The surface we are looking at is a short stretch of charged and polar side chains beside an exposed leucine, spread over two helices and their neighbouring loops. It belongs to a DUF5615 family PIN-like protein, and a 69-residue minibinder covers it with its third and fourth helices. Every structure and every shift in binding here comes from computation, not experiment.

Here is the target: MRVLLDEQIDQRLRKRFGDEFEVRAVLEVGWAGLKNGALLRAAEREYDVFVTMDRGIPHQQNIPNFQLGIVVVRAKSNRFVDLSLLVPQIEAALRVSKPGTVVYASADGPA

And here is the starting binder: MTPREEQDIILAEVLELVYGGNIMKILEITMSLDSVDFRNEVFKVVRENGSPEFDAEFRKLYFAELDAQ

A model of the two together, with the target as the first chain:
Amino acid sequence: MRVLLDEQIDQRLRKRFGDEFEVRAVLEVGWAGLKNGALLRAAEREYDVFVTMDRGIPHQQNIPNFQLGIVVVRAKSNRFVDLSLLVPQIEAALRVSKPGTVVYASADGPA
Amino acid sequence: MTPREEQDIILAEVLELVYGGNIMKILEITMSLDSVDFRNEVFKVVRENGSPEFDAEFRKLYFAELDAQ
């Protein structure tokens, strides 16, 4: 499963997922600064799931029209220590993610 | 001095280092920052003021350093 991490997510998180996930960051692939619509259109061509902390994306974008799953992370902060605690919940959300859908990952589990 | 004013001082230094081509000093500053949000402001200064080649090389060095830790 090809996973793209949004810009606000600490890039060290790339290495914290199980081997079934091929994880890259928006910064790593040179897409920093793209607006959300352009970013999602670029991501759907090369990735299966986009992981973000931007809770606005499900309301701003017509997610069912993308060939891309969205996982929205609800963490205490975007600091590495706080995000690392949620890796199991993020992995669970990734496994149930489907193109054109939104799944939330938080301490309370996937929604 | 406010946290924003402190950030502006550091970002002004980064801008001068971009113009001077001092990529390794920018990397040193970036790795000293704990906040990904602040690191992203550094990446924005480099992206907006450096050549595309300088920006790509800086990102390459950054991820090499992250992967070495």

Each step makes substitutions in the current lead, the best binder so far, and is judged against it.

We begin with F63Q. The binder's Phe63, on helix 4, rests against target residues Gln11, Arg14, Leu27 and Glu28. The variant is predicted to bind far worse. It has no reliable docked position, which suggests that a flexible amide cannot replace the ring's broad nonpolar face.

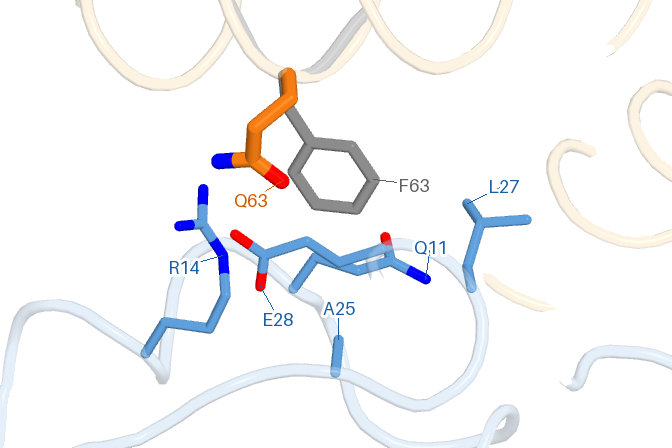
F63Q is overlaid on the earlier pose, with the old side chain gray, the new one orange, and target Gln11, Arg14, Leu27 and Glu28 blue. These views use one predicted model apiece and draw its polar contacts as dashes; some don't hold up in repeat predictions, and the text doesn't count them.

Next come L66A and D67H. On helix 4, Leu66 touches the target's Gln11 and Arg12, while Asp67 forms a salt bridge with its Arg14. This is a far poorer predicted binder, and its placement is uncertain. Lost packing, lost charge or both could be responsible.

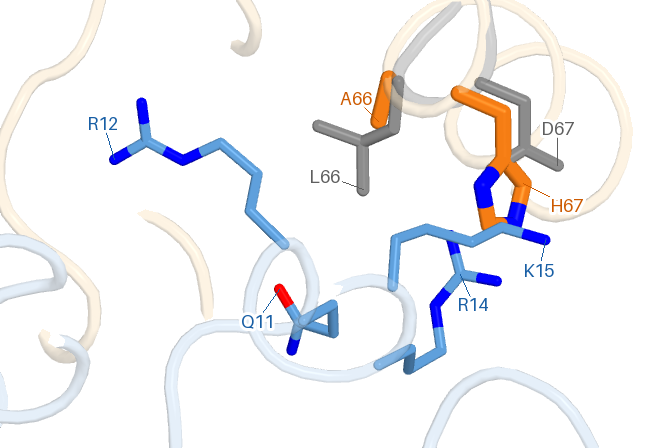
L66A and D67H are overlaid on the earlier pose beside target Gln11, Arg12, Arg14 and Lys15.

Now take R59F with F63W. Arg59, also on helix 4, shares the target's Leu27 with Phe63. The modelled interface deteriorates sharply. Both new rings keep the old partners, but the binder's Arg47 leaves target Ala32 and its Tyr62 leaves Leu27. Perhaps the added bulk unseats these neighbours.

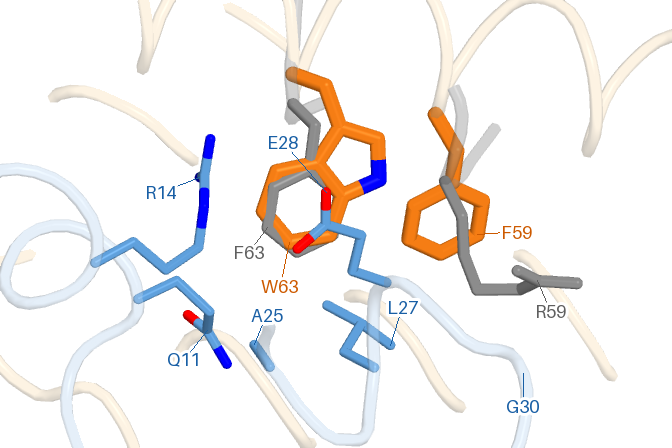
R59F and F63W appear with target Gln11, Arg14, Leu27 and Glu28.

F63R puts a positive charge where the phenyl ring lies between target Arg14 and Leu27. The result is predicted to bind much worse. No dependable pose emerges; plausibly, the arginine repels Arg14 and covers the leucine poorly.

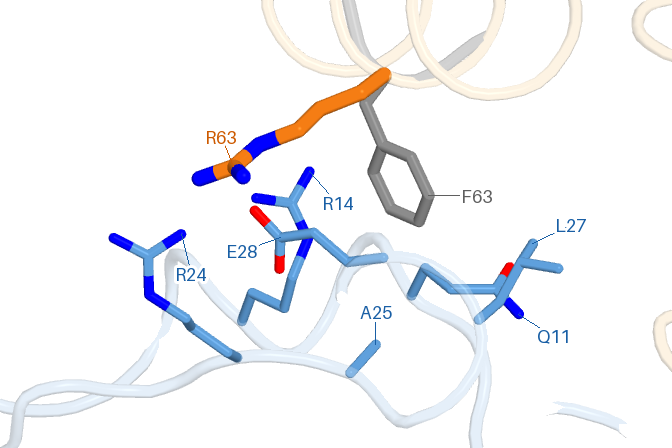
F63R is overlaid on the earlier pose near target Arg14, Arg24, Leu27 and Glu28.

D67N exchanges the carboxylate facing target Arg14 for an amide of similar size. We get a far poorer predicted binder, with no trustworthy placement. Since the shape hardly changes, the negative charge is probably what matters.

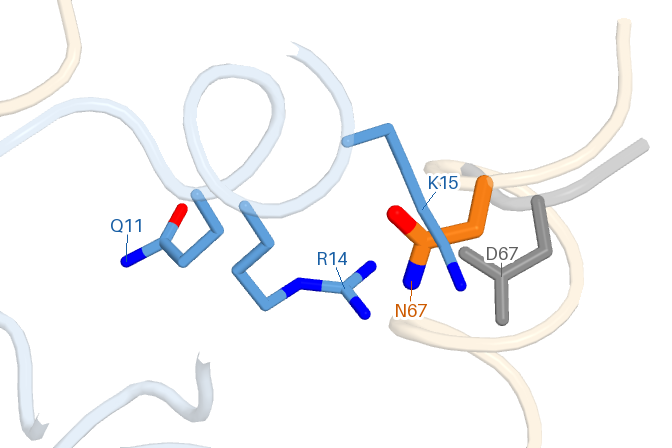
D67N is overlaid on the earlier pose beside target Gln11, Arg14 and Lys15.

Over on helix 3, F43H replaces a ring that leans on the target's Leu27. The modelled interface improves, and this becomes the current lead. His43 still touches Leu27, while the binder's Arg39 gains a salt bridge to target Asp10 and its Asn40 a hydrogen bond to target Gln11. A smaller, more polar ring may let the helix settle toward those partners.

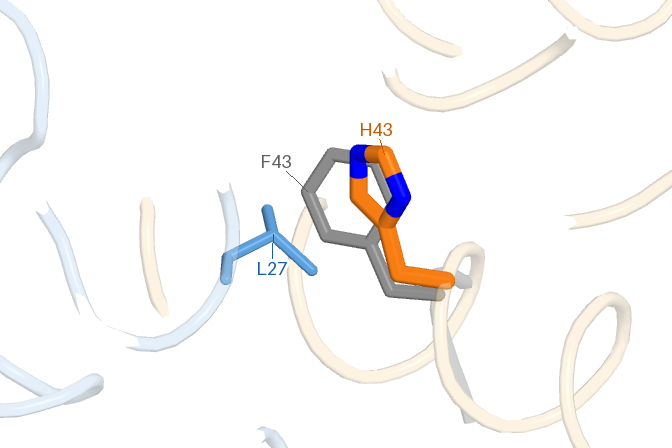
F43H is shown against target Leu27.

With His43 in place, we try V36L and L66E. Val36, on helix 3, touches target Asp10, and Leu66 lies against target Gln11 and Arg12. The pair is predicted to bind far worse. Leu36 also reaches target Gln8, but Glu66 sits near the similarly charged Asp10. Although contacts form elsewhere, both bonds gained with His43 disappear. Repulsion is a likely contributor, though the larger leucine may matter too.

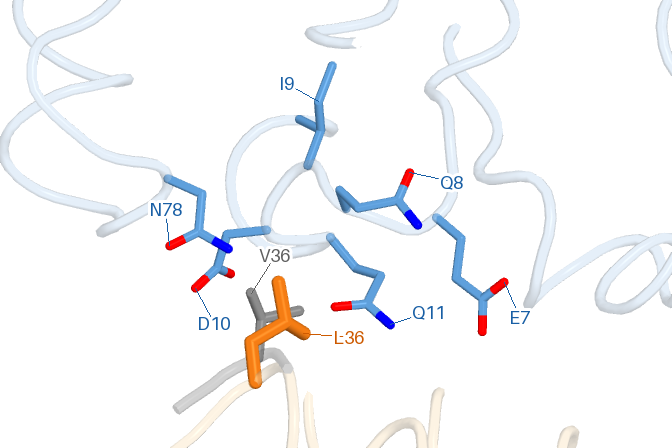
V36L is shown among target Gln8, Asp10 and Asn78.

D67R reverses the charge that pairs with the target's Arg14. This makes a much poorer predicted binder. It cannot be placed with confidence, as we might expect when an attraction gives way to two facing arginines.

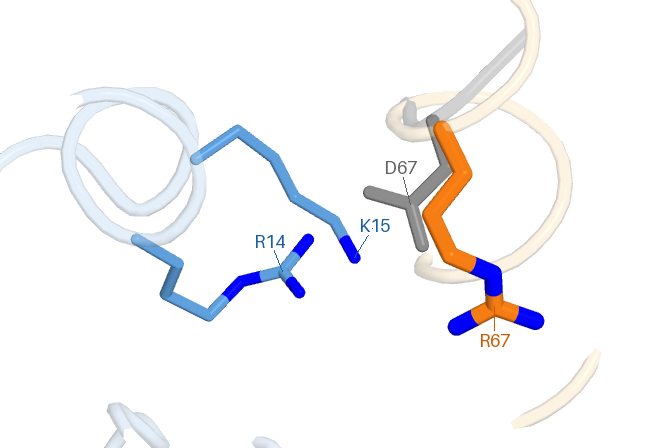
D67R is overlaid on the earlier pose near target Arg14 and Lys15.

V36T and R47N alter the helix 3 residues touching target Asp10 and Ala32, respectively. The modelled interface deteriorates. Thr36 adds a hydrogen bond to Asp10, but Asp10 loses its bridge to the binder's Arg39, and the shorter Asn47 finds no lasting partner. The new bond apparently does not repay the losses.

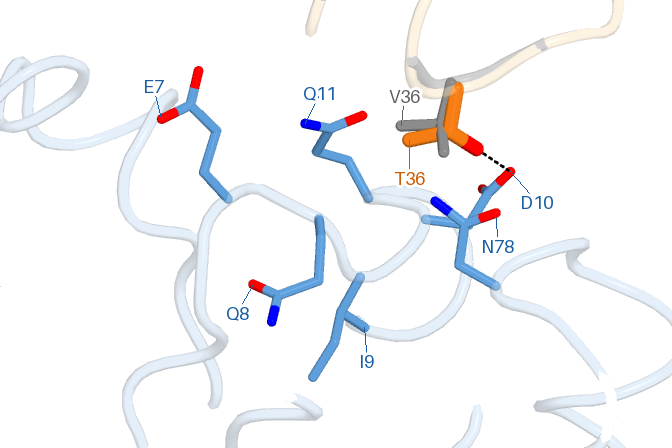
V36T appears with target Gln8, Asp10 and Asn78.

Y19N changes a helix 1 residue with no sustained target contact. Predicted binding is about the same, so the current lead keeps its tyrosine. Asn19 does not engage the target either, which probably explains the indifference.

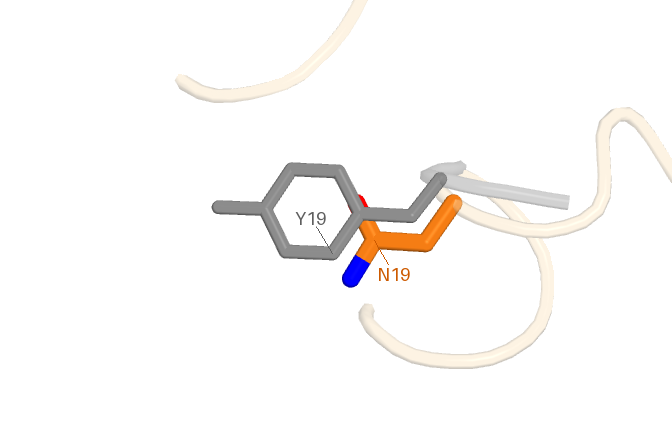
Y19N is shown with no target residue near enough to draw.

Consider V36M with F63Y, at the valine beside target Asp10 and the ring spanning target Gln11, Arg14, Leu27 and Glu28. Together they are predicted to bind far worse. Tyr63 retains those partners and Met36 extends to target Arg12, but the binder's Arg39 loses its bridge to Asp10. Either larger side chain could be disturbing the fit.

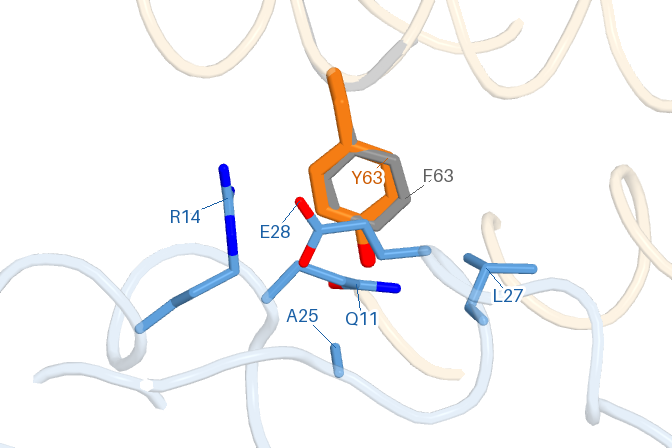
F63Y is shown among target Gln11, Arg14, Leu27 and Glu28.

H43I and R59P replace two binder residues that both touch target Leu27. Here the modelled interface deteriorates greatly. Ile43 maintains its contact, whereas Pro59 has no steady partner, and the binder's Arg47 slips off target Ala32. Proline may distort helix 4, although we cannot separate that from losing the histidine.

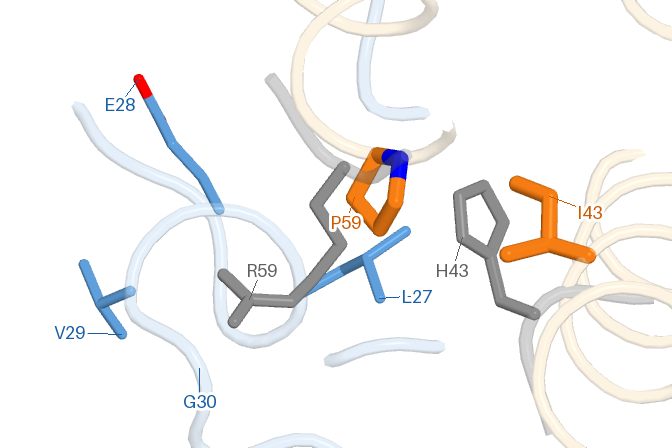
H43I and R59P appear with target Leu27, Glu28, Val29 and Gly30.

Our next step combines R59F and D67Q, where the old residues meet target Leu27 and Arg14, respectively. It yields a far poorer predicted binder with no reliable pose. Given D67N, removing the charge could be enough to explain this.

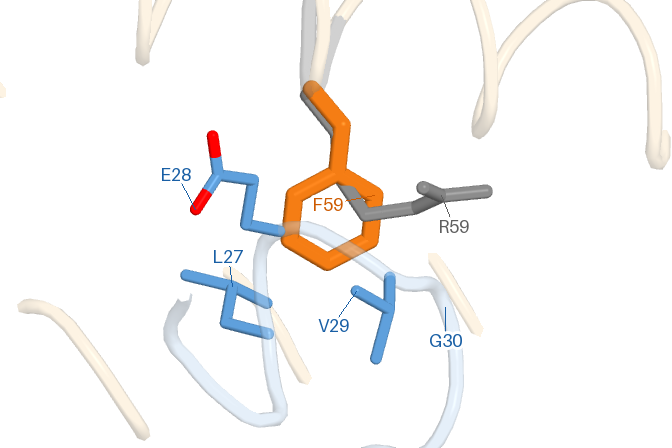
R59F is overlaid on the earlier pose beside target Leu27, Glu28, Val29 and Gly30.

D37T and D67F remove two binder aspartates: one on helix 3 that hydrogen-bonds to target Asn78, and the partner of target Arg14. This design is predicted to bind much worse. Thr37 preserves the hydrogen bond, and Phe67 lies along target Arg12, Arg14 and Lys15, but the binder's Phe63 loses touch with Arg14. Nonpolar contact seems a poor exchange for the salt bridge.

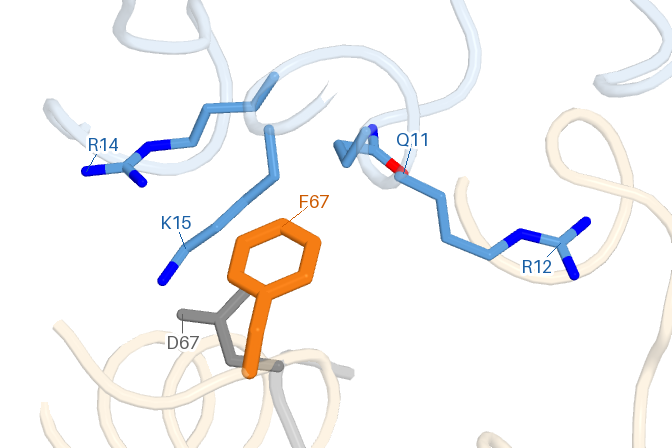
D67F is shown with target Gln11, Arg12, Arg14 and Lys15.

On helix 3 we have N40R and R47L. Asn40 hydrogen-bonds to the target's Gln11 and to the backbone of its Glu7, while Arg47 touches its Ala32. The variant is a poorer predicted binder. Arg40 forms a salt bridge with Glu7 and Leu47 still meets Ala32, but both hydrogen bonds go, along with the bridge from binder Arg39 to target Asp10. A short amide may suit this spot better than a long, charged chain.

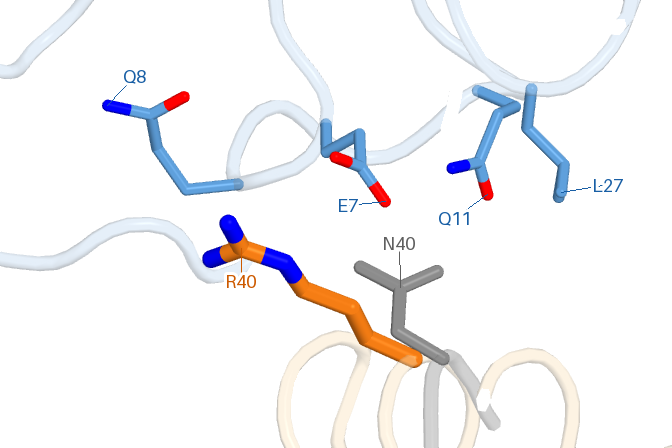
N40R appears beside target Glu7, Gln8, Gln11 and Leu27.

Q7M and F58L fall on helices 1 and 4, where neither old residue has a steady target contact. The variant is predicted to bind better and becomes the current lead. Neither new side chain engages the target, so direct contacts do not explain the gain, and we cannot credit either substitution alone.

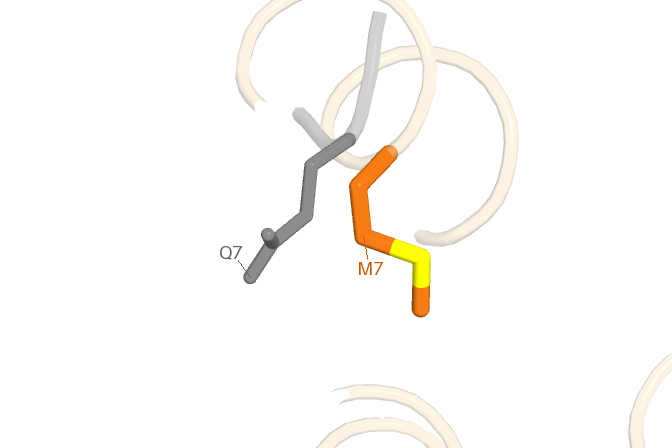
Q7M is shown with no target residue within drawing range.

From there we try D37E and F63M. Asp37 bonds to target Asn78, and Phe63 now touches target Ala25 as well as its earlier partners. The modelled interface deteriorates. Glu37 keeps the hydrogen bond, but Met63 misses Ala25 and Leu27, and a salt bridge between binder Asp34 and target Arg12 is lost. Methionine probably covers this patch less fully than a flat ring, though Glu37 may contribute.

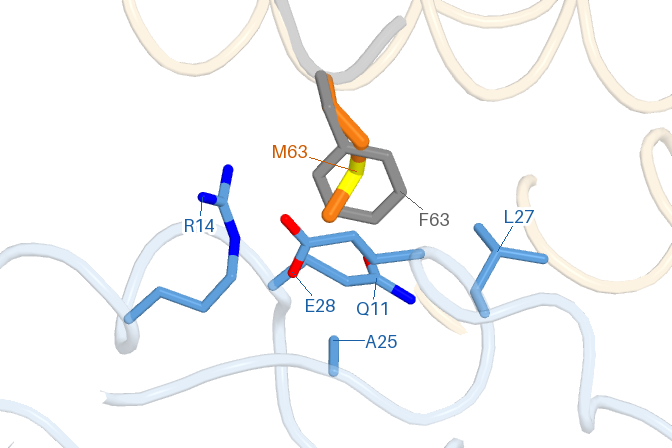
F63M is shown among target Gln11, Arg14, Ala25, Leu27 and Glu28.

F63Y by itself adds a hydroxyl to the ring on that same target patch. It is predicted to bind far worse. Tyr63 loses target Ala25 while keeping the other partners, and the binder's Arg59 gains a hydrogen bond to the backbone of target Glu28. The site seems to have little room, or little tolerance, for a polar tip.

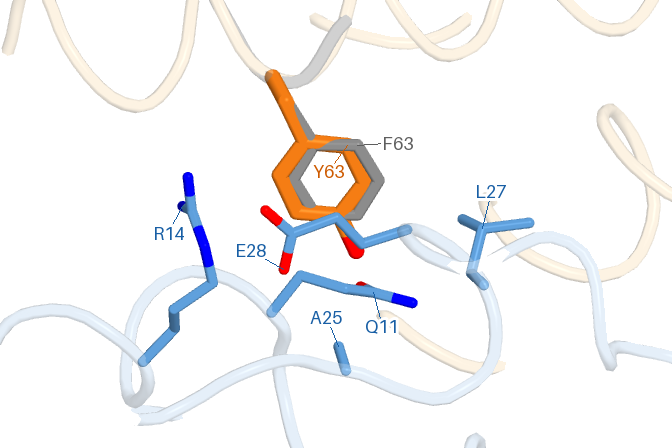
F63Y appears with target Gln11, Arg14, Ala25, Leu27 and Glu28.

The best design overall carries Q7M, F43H and F58L. It is predicted to bind far better than the start, with a confidently modelled interface: MTPREEMDIILAEVLELVYGGNIMKILEITMSLDSVDFRNEVHKVVRENGSPEFDAELRKLYFAELDAQ

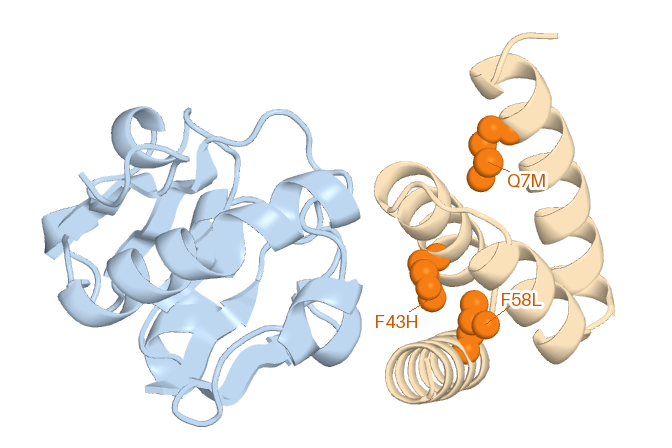
The final complex shows the target in pale blue and the binder in pale orange, with Met7, His43 and Leu58 as orange spheres.

So what does this target want? On the binder's helix 4, the predictions favor phenylalanine at 63, spanning the patch from target Gln11 and Arg14 to Ala25, Leu27 and Glu28, and a negative aspartate at 67 facing Arg14. Binder Arg59, Tyr62 and Leu66 complete that face, although none is tested alone.

On helix 3, they favor histidine over phenylalanine at 43, against target Leu27. With less certainty, they support a compact Val36 beside target Asp10, hydrogen bonds from Asp37 and Asn40, and a long Arg47 reaching target Ala32. Met7 and Leu58 are worth keeping as a pair. Above all, the predictions argue against polar or larger side chains at 63 and against neutralizing or reversing the charge at 67; the paired substitutions also caution against an acid at 66 or a proline at 59.